Student: The target is the RelE toxin of a Rhizobium RelE/RelB toxin-antitoxin system: MQTVIQTQTFLVQAKRCGLSDDELQDILAVIAADPEGGDLMPGTGGARKLRHAREGHGKRGGFRTIHYFGGGDIPVFALAIYGKNDKGNISKAEQNELARILPRLADAYRQRKTRA

The starting binder is a nanobody: QVQLQESGGGLVQAGGSLTLSCAVSGLTSSNYLMGWFRQAPGKEREFVAAIDLKGGSTYYTDSVKGRFTISRDNAKNTVFLQMNSLKPEDTAVYYCAALPGGRGMFYYEELLYDYWGQGTQVTVSS

Modelled complex:
């Protein structure tokens, strides 16, 4: 399993989605077990969208996550989570934002970690 | 070059109000997200509020929602944080920051803000 770093954006969105602690842990475990899973999102520089069913709600009540796997040498970043019915797809502007921020998030994490 | 300077901090009693100002220079466009962060003694710096300069959308952390208002004066390139109903837990150094590109997705992410002011102290006495 890969280490998954939850961004502040992901944490805020998970709270707003009303996920139980158990639901969140299941979602994170899926990402950690297969970081290259889900659909590559074109134009994002490597972000992946993964669909998660919600128990008792069928596929219409599920969630989508966006994560980044930049290689085995860095942790996986959990970037966003939202309800399936809250947002169909991210916009082209949001895709461009991901392409710009993903290398910076990875670099900033490495710099923060090495500073102790 | 973008430069940020905070002012308006001070000592205030609980229930009181303060307005913080951030003088912004060096912007070449309105394509920035302007944010306020704060750092209490012994704690990590945390997001408080942000405004998208282009679209005018505002964002707040839950603990200040309904009490704080972020705004800007386009004529003077100044961003304001109106703080009402202040509590002792609002005591912190408050920083103005700028995120290039007017990002609406990642306004909570301190590490994406490229430009920072020196900070202004707000102390709320009980």
């Amino acid at each position: 399993m890969q280490t998954v770093i939850q961004t502040q954006t992901f944490l805020v969105q998970a709270k707003r989605c009303g996920l139980s602690d158990d639901e969140l842990q299941d979602i994170l475990a899926v990402i950690a077990a297969d970081p290259e899973g889900g659909d590559l999102m074109p134009g994002t520089g490597g972000a992946r969208k993964l669909r998660h069913a919600r128990e008792g709600h069928g596929k219409r009540g599920g969630f989508r996550t966006i994560h980044y796997f930049g290689g085995g040498d860095i942790p996986v970043f959990a970037l966003a989570i939202y309800g399936k019915n809250d947002k169909g797809n991210i916009s082209k502007a949001e895709q461009n934002e991901l392409a710009r921020i993903l290398p910076r998030l990875a670099d900033a994490y490495r710099q923060r970690k090495t500073r102790a | 070059q973008v430069q940020l300077q905070e002012s308006g901090g001070g000592l205030v009693q609980a229930g009181g109000s303060l307005t913080l100002s951030c003088a912004v220079s060096g912007l070449t466009s309105s394509n920035y997200l302007m944010g306020w962060f704060r750092q209490a003694p012994g704690k990590e710096r945390e997001f408080v509020a942000a405004i998208d300069l282009k679209g005018g959308s505002t964002y707040y952390t839950d603990s200040v929602k309904g009490r704080f208002t972020i705004s800007r004066d386009n004529a003077k390139n100044t961003v304001f944080l109106q703080m009402n109903s202040l509590k002792p837990e609002d005591t912190a150094v408050y920083y103005c920051a700028a995120l290039p590109g007017g990002r609406g997705m990642f306004y909570y992410e301190e590490l994406l803000y490229d430009y920072w002011g020196q900070g202004t102290q707000v102390t709320v006495s009980s």

Where do they meet?

Tutor: The binder's CDR3 loop lies against a mostly helical surface, spanning target residues from Thr7 to Arg16 and from Glu94 to Leu105. Numbering is sequential along each chain, not an antibody scheme. All structures and binding effects here come from prediction, not laboratory measurement.

Student: Each trial alters the incumbent, the best binder so far. Is there any binding benefit from p.Tyr107Val with p.Leu111Ile?

Tutor: Yes, a predicted benefit, and the pair becomes the incumbent. Ile111 packs against target Ala108, which leucine only grazed. Position 107 stays peripheral, brushing target Thr9 instead of Arg16, and binder Gly104 gains a backbone hydrogen bond to target Glu97. Snugger packing may help, but neither substitution is tested alone.

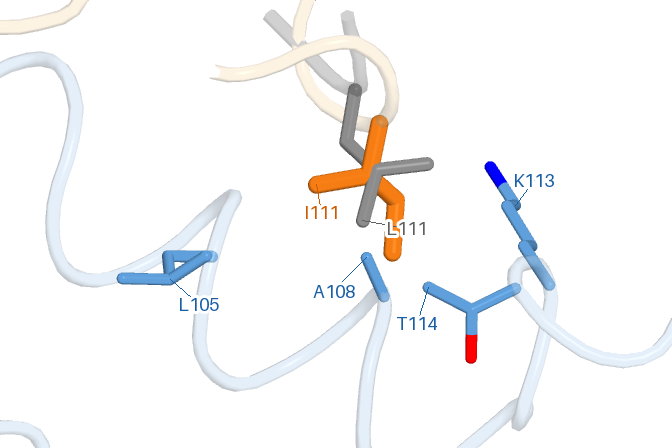
The p.Leu111Ile site with target Leu105, Ala108, Lys113 and Thr114; the old side chain is gray, the new one orange and target residues blue. These views use one predicted model apiece and draw its polar contacts as dashes; a bond that most other predictions lack is treated as absent in the text.

Student: Does p.Gly101Met lose or gain affinity?

Tutor: Neither, by prediction, so the incumbent stays. Gly101's backbone hydrogen bond to target Arg100 goes, as do neighboring backbone bonds to target Glu97 and Arg104, and methionine finds no lasting partner. Binder Arg103 may compensate by pairing with Glu97 and packing against target Ile101.

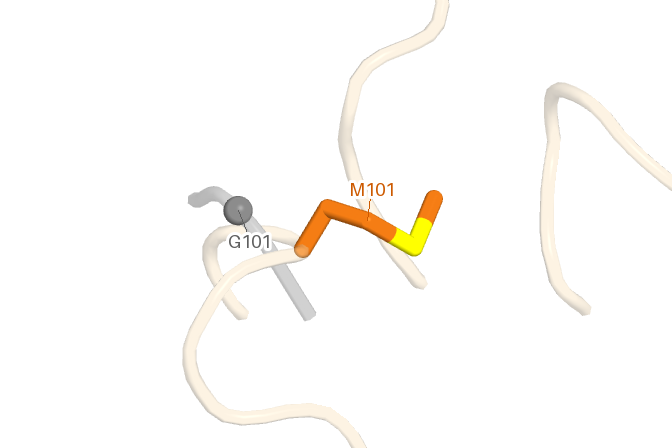
The p.Gly101Met site, old binder overlaid on the new pose, with no target residue near enough to draw.

Student: Would p.Glu109Ala outcompete the incumbent?

Tutor: No, it is predicted to lose badly. Glu109 hydrogen-bonds to target Thr7 and Thr9 and to the backbone of Gln8 and Thr9. Alanine's methyl group cannot make those bonds, which probably explains why no reliable pose emerges.

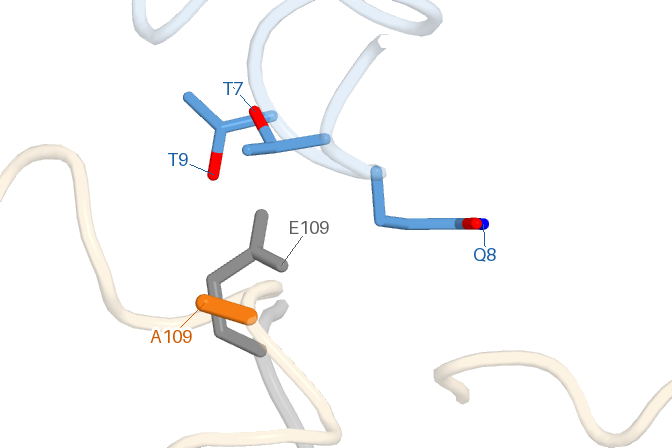
The p.Glu109Ala site with target Thr7, Gln8 and Thr9.

Student: In what direction, if any, would p.Gly101Thr move binding?

Tutor: Downward, in the prediction. The pose shifts, threonine makes no stable contact, and the same backbone bonds vanish as with methionine. This time binder Arg103 gains no salt bridge and approaches the like-charged target Arg104, which may explain the difference.

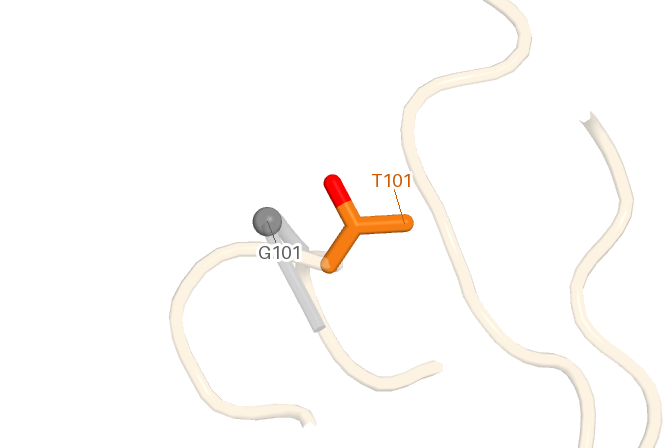
The p.Gly101Thr site, old binder overlaid on the new pose, with no target residue near enough to draw.

Student: Does p.Asp114His leave affinity intact?

Tutor: No, predicted affinity drops. Asp114 forms a salt bridge with target Arg104, whereas histidine, lacking the negative charge, holds no steady contact.

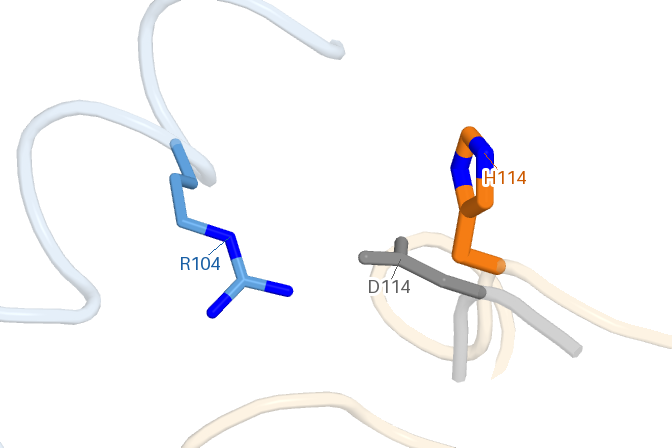
The p.Asp114His site with target Arg104.

Student: Any benefit from p.Glu109Arg with p.Ile111Ser?

Tutor: None. The pair is a severe predicted liability, with no trustworthy pose. Arginine puts a long, positive hydrogen-bond donor where an acceptor met the target's backbone, and serine removes the bulk that lay against target Ala108. Either could contribute.

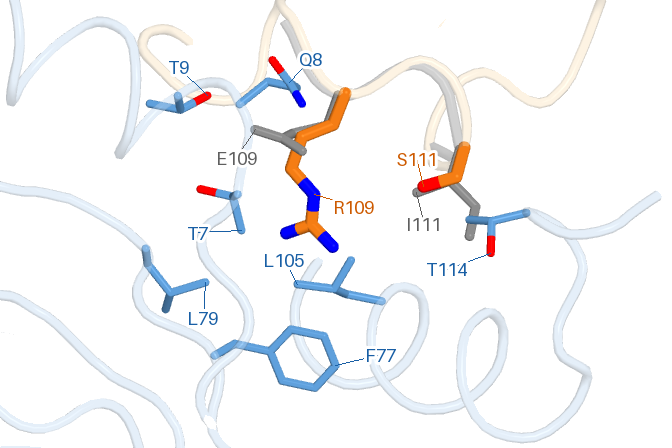
The p.Glu109Arg and p.Ile111Ser variant overlaid on the earlier pose, with target residues including Thr7, Gln8, Thr9 and Leu105.

Student: Does p.Glu109Leu gain or lose affinity?

Tutor: It loses predicted affinity, and its pose is uncertain. Leucine is roughly glutamate's size but cannot hydrogen-bond through its side chain, suggesting that bulk alone does not satisfy the target around Thr9.

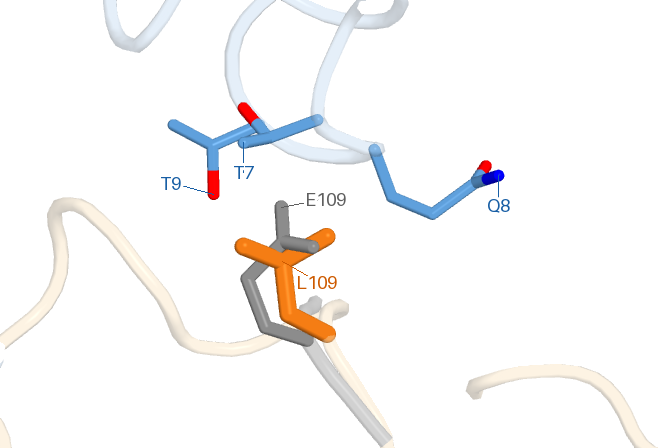
The p.Glu109Leu variant overlaid on the earlier pose, with target Thr7, Gln8 and Thr9.

Student: Would p.Leu112Ala outcompete the incumbent?

Tutor: Yes, it is predicted to, and it takes over. Leucine touched target Ile101, Arg104 and Leu105; alanine keeps only Ile101. Binder Ile111 now packs against Arg104 and takes up the backbone bond to it, and binder Asp62 pairs with target Lys15, though several other backbone bonds disappear. The loop may settle more comfortably, but the contacts give no clear explanation.

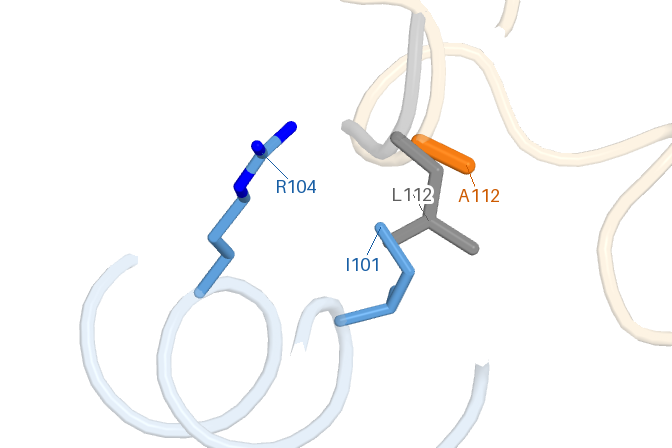
The p.Leu112Ala site, old binder overlaid on the new pose, with target Ile101 and Arg104.

Student: Which way would p.Gly104Ala with p.Glu109Tyr move binding?

Tutor: Sharply downward, by prediction, with no dependable pose. Gly104 only skimmed target Thr9 and Glu97, while Glu109 held the hydrogen bonds at Gln8 and Thr9. Replacing that carboxylate with a ring is the likelier cause, though alanine could also restrict the loop.

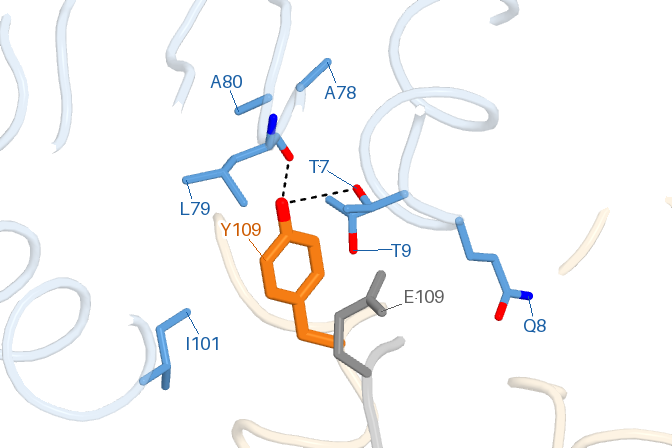
The p.Glu109Tyr site with target residues including Thr7, Gln8, Thr9, Leu79 and Ile101.

Student: Does affinity survive p.Phe106Asp with p.Ile111Met?

Tutor: No, predicted affinity falls steeply, and no convincing pose remains. Phe106 lay against target Leu79, Glu97, Leu98 and Ile101. Aspartate probably suits that oily patch poorly, especially beside another acid, but methionine may also disturb Ile111's fit against target Arg104.

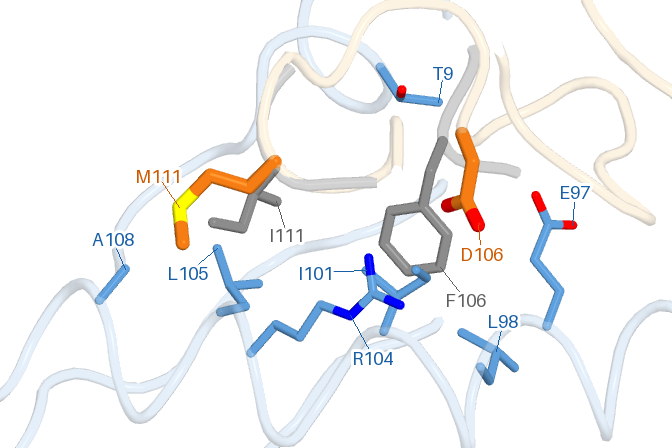
The p.Phe106Asp and p.Ile111Met variant overlaid on the earlier pose, with target residues including Glu97, Leu98, Ile101 and Arg104.

Student: Is there a benefit from p.Glu109Trp?

Tutor: None; it is a predicted liability. Tryptophan keeps a hydrogen bond to target Thr9 and reaches Leu79 and Ile101, but loses glutamate's bonds to the backbone of Gln8 and Thr9. The added packing apparently cannot replace them.

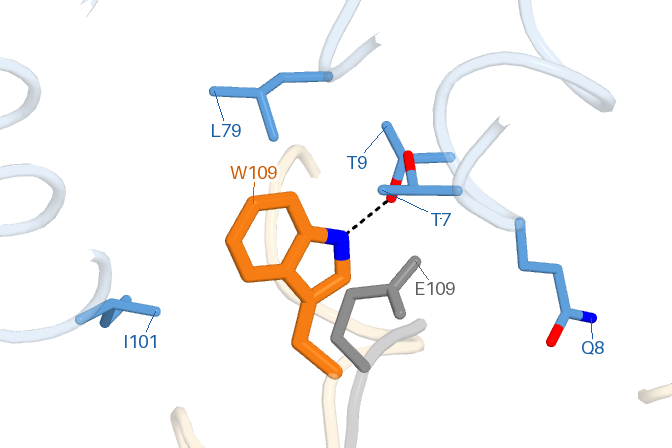
The p.Glu109Trp site with target Thr7, Gln8, Thr9, Leu79 and Ile101.

Student: Do p.Leu99Val and p.Ala112Phe together gain or lose affinity?

Tutor: Neither, as modelled, so the incumbent stands. Valine, like leucine, just brushes target Arg100. Phenylalanine keeps alanine's contact with target Ile101 and adds packing on Glu97 and a backbone bond to Arg104. Position 112 can evidently hold a large residue, at least in this pairing.

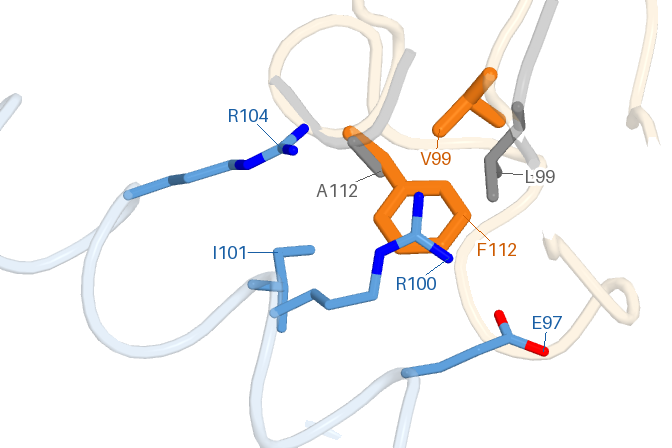
The p.Ala112Phe and p.Leu99Val sites with target Glu97, Arg100, Ile101 and Arg104.

Student: Would p.Gly102Ile outcompete the incumbent?

Tutor: Probably not; the predictions look evenly matched, and it is not kept. Glycine hardly reached target Glu97, and isoleucine finds no consistent partner, so little seems to be at stake here.

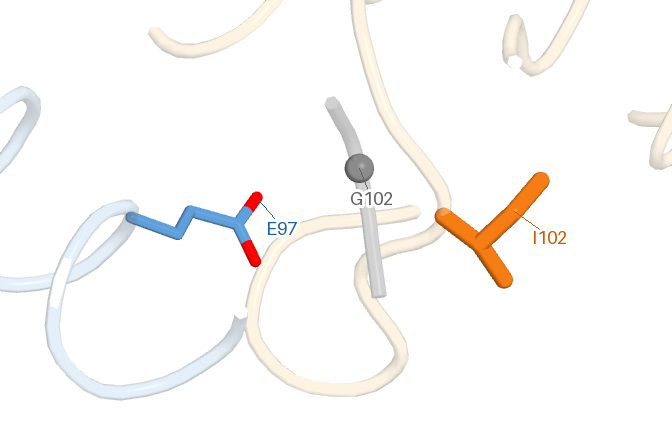
The p.Gly102Ile site with target Glu97.

Student: Where would p.Met105Leu with p.Glu109Asp move binding?

Tutor: Upward, by prediction, making this the incumbent. Aspartate preserves glutamate's contacts with target Thr7, Gln8 and Thr9. Leucine keeps methionine's packing on target Glu94 and Leu98, but loses Glu97 and a backbone bond to Thr9. Binder Val107 and Tyr108 gain backbone bonds to Thr9. The shorter acid may draw the loop closer, though the credit cannot be divided.

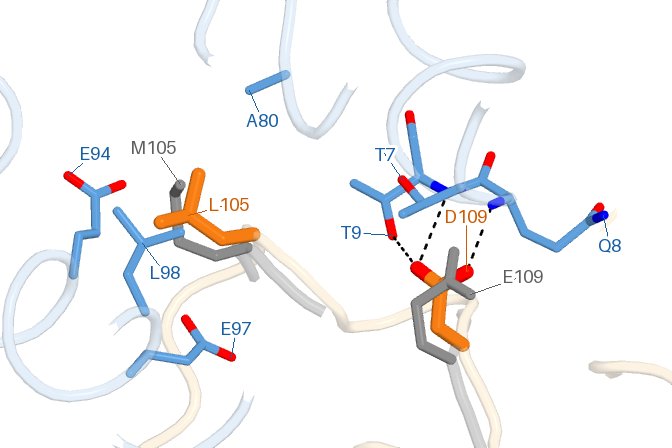
The p.Met105Leu and p.Glu109Asp sites with target residues including Thr7, Gln8, Thr9, Glu94 and Leu98.

Student: Does p.Asp114His leave this incumbent's affinity intact?

Tutor: No, predicted affinity drops heavily. Asp114 here bridges both target Arg100 and Arg104, while histidine merely grazes Arg104, and binder Ile111 stops packing against it. Losing a further salt bridge may explain the larger cost.

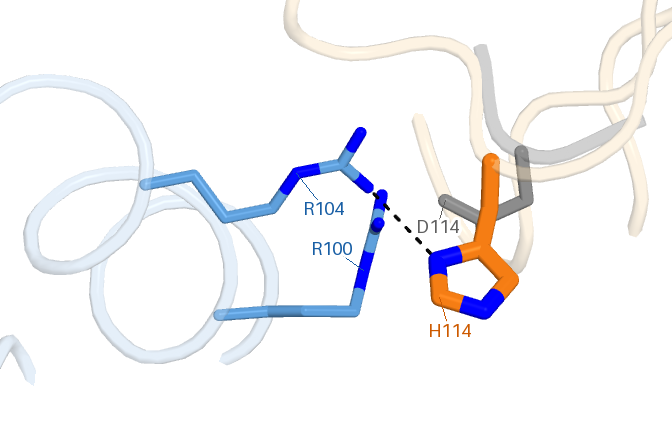
The p.Asp114His site with target Arg100 and Arg104.

Student: Any benefit from p.Leu99Glu?

Tutor: None; it is predicted to be a liability. Leucine lightly touched target Glu97 and Arg100. Glutamate forms a salt bridge with Arg100 but also sits near Glu97, where repulsion may outweigh the attraction.

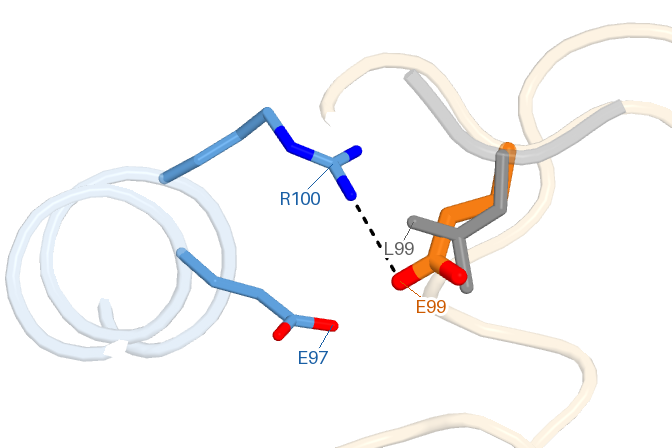
The p.Leu99Glu site with target Glu97 and Arg100.

Student: Does p.Leu105Lys lose or gain affinity?

Tutor: It loses predicted affinity. Lysine pairs with target Glu94, but gives up leucine's packing against Leu98 and approaches the positive Lys87. The hydrophobic contact seems worth more than the salt bridge.

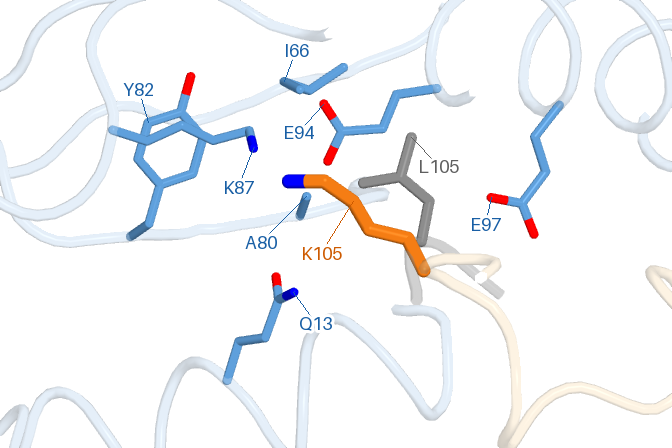
The p.Leu105Lys site with target residues including Tyr82, Lys87, Glu94 and Glu97.

Student: Would p.Arg103Thr outcompete the incumbent?

Tutor: Yes, it is expected to, and it is carried forward. Arginine packed against target Ala93 and made a backbone bond to Glu97. Threonine keeps both, adds packing on Glu94 and Glu97, and hydrogen-bonds to Glu97 through its side chain. That close fit plausibly outweighs the loss of binder Asp114's bridge to target Arg100.

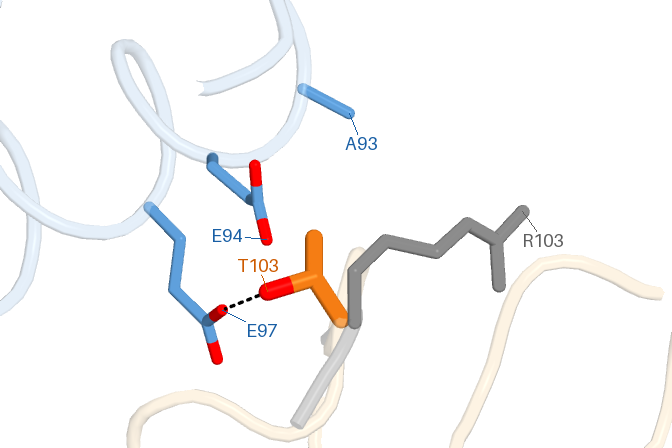
The p.Arg103Thr site with target Ala93, Glu94 and Glu97.

Student: Which design is best overall?

Tutor: That last one, with a confidently modelled interface and far better predicted binding than the start. It carries p.Arg103Thr, p.Met105Leu, p.Tyr107Val, p.Glu109Asp, p.Leu111Ile and p.Leu112Ala: QVQLQESGGGLVQAGGSLTLSCAVSGLTSSNYLMGWFRQAPGKEREFVAAIDLKGGSTYYTDSVKGRFTISRDNAKNTVFLQMNSLKPEDTAVYYCAALPGGTGLFVYDEIAYDYWGQGTQVTVSS

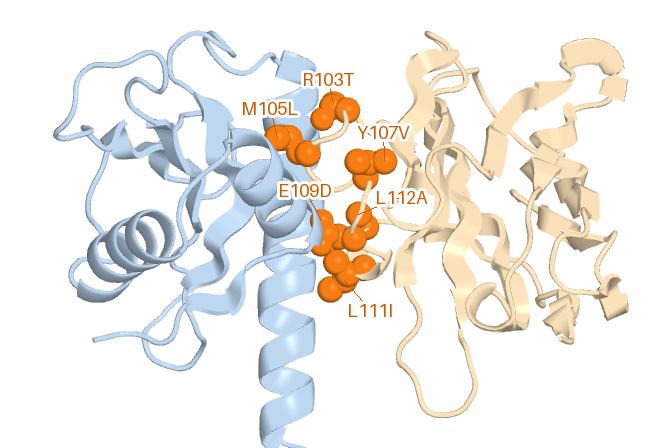
The final complex, target pale blue and binder pale orange, with side chains that differ from the start as orange spheres.

Student: So what does this target want from a binder?

Tutor: The predictions favor two acidic anchors: binder position 109, bonding to the backbone of target Gln8 and Thr9, and Asp114, facing target Arg104. Between those target sites they favor hydrophobic packing, with binder Leu105 on Leu98 and Phe106 on Leu79, Leu98 and Ile101, although Phe106 is never changed alone. They also favor the small, polar Thr103 beside target Glu97, and alanine over leucine at 112. Binder Ile111 lies against target Arg104 and Leu105, and the untested Tyr108 contacts target Gln8, Thr9, Val12 and Arg16.

They disfavor removing either acid, placing threonine at 101, or adding charge at 99 or 105, where a new salt bridge comes with a like-charged neighbor.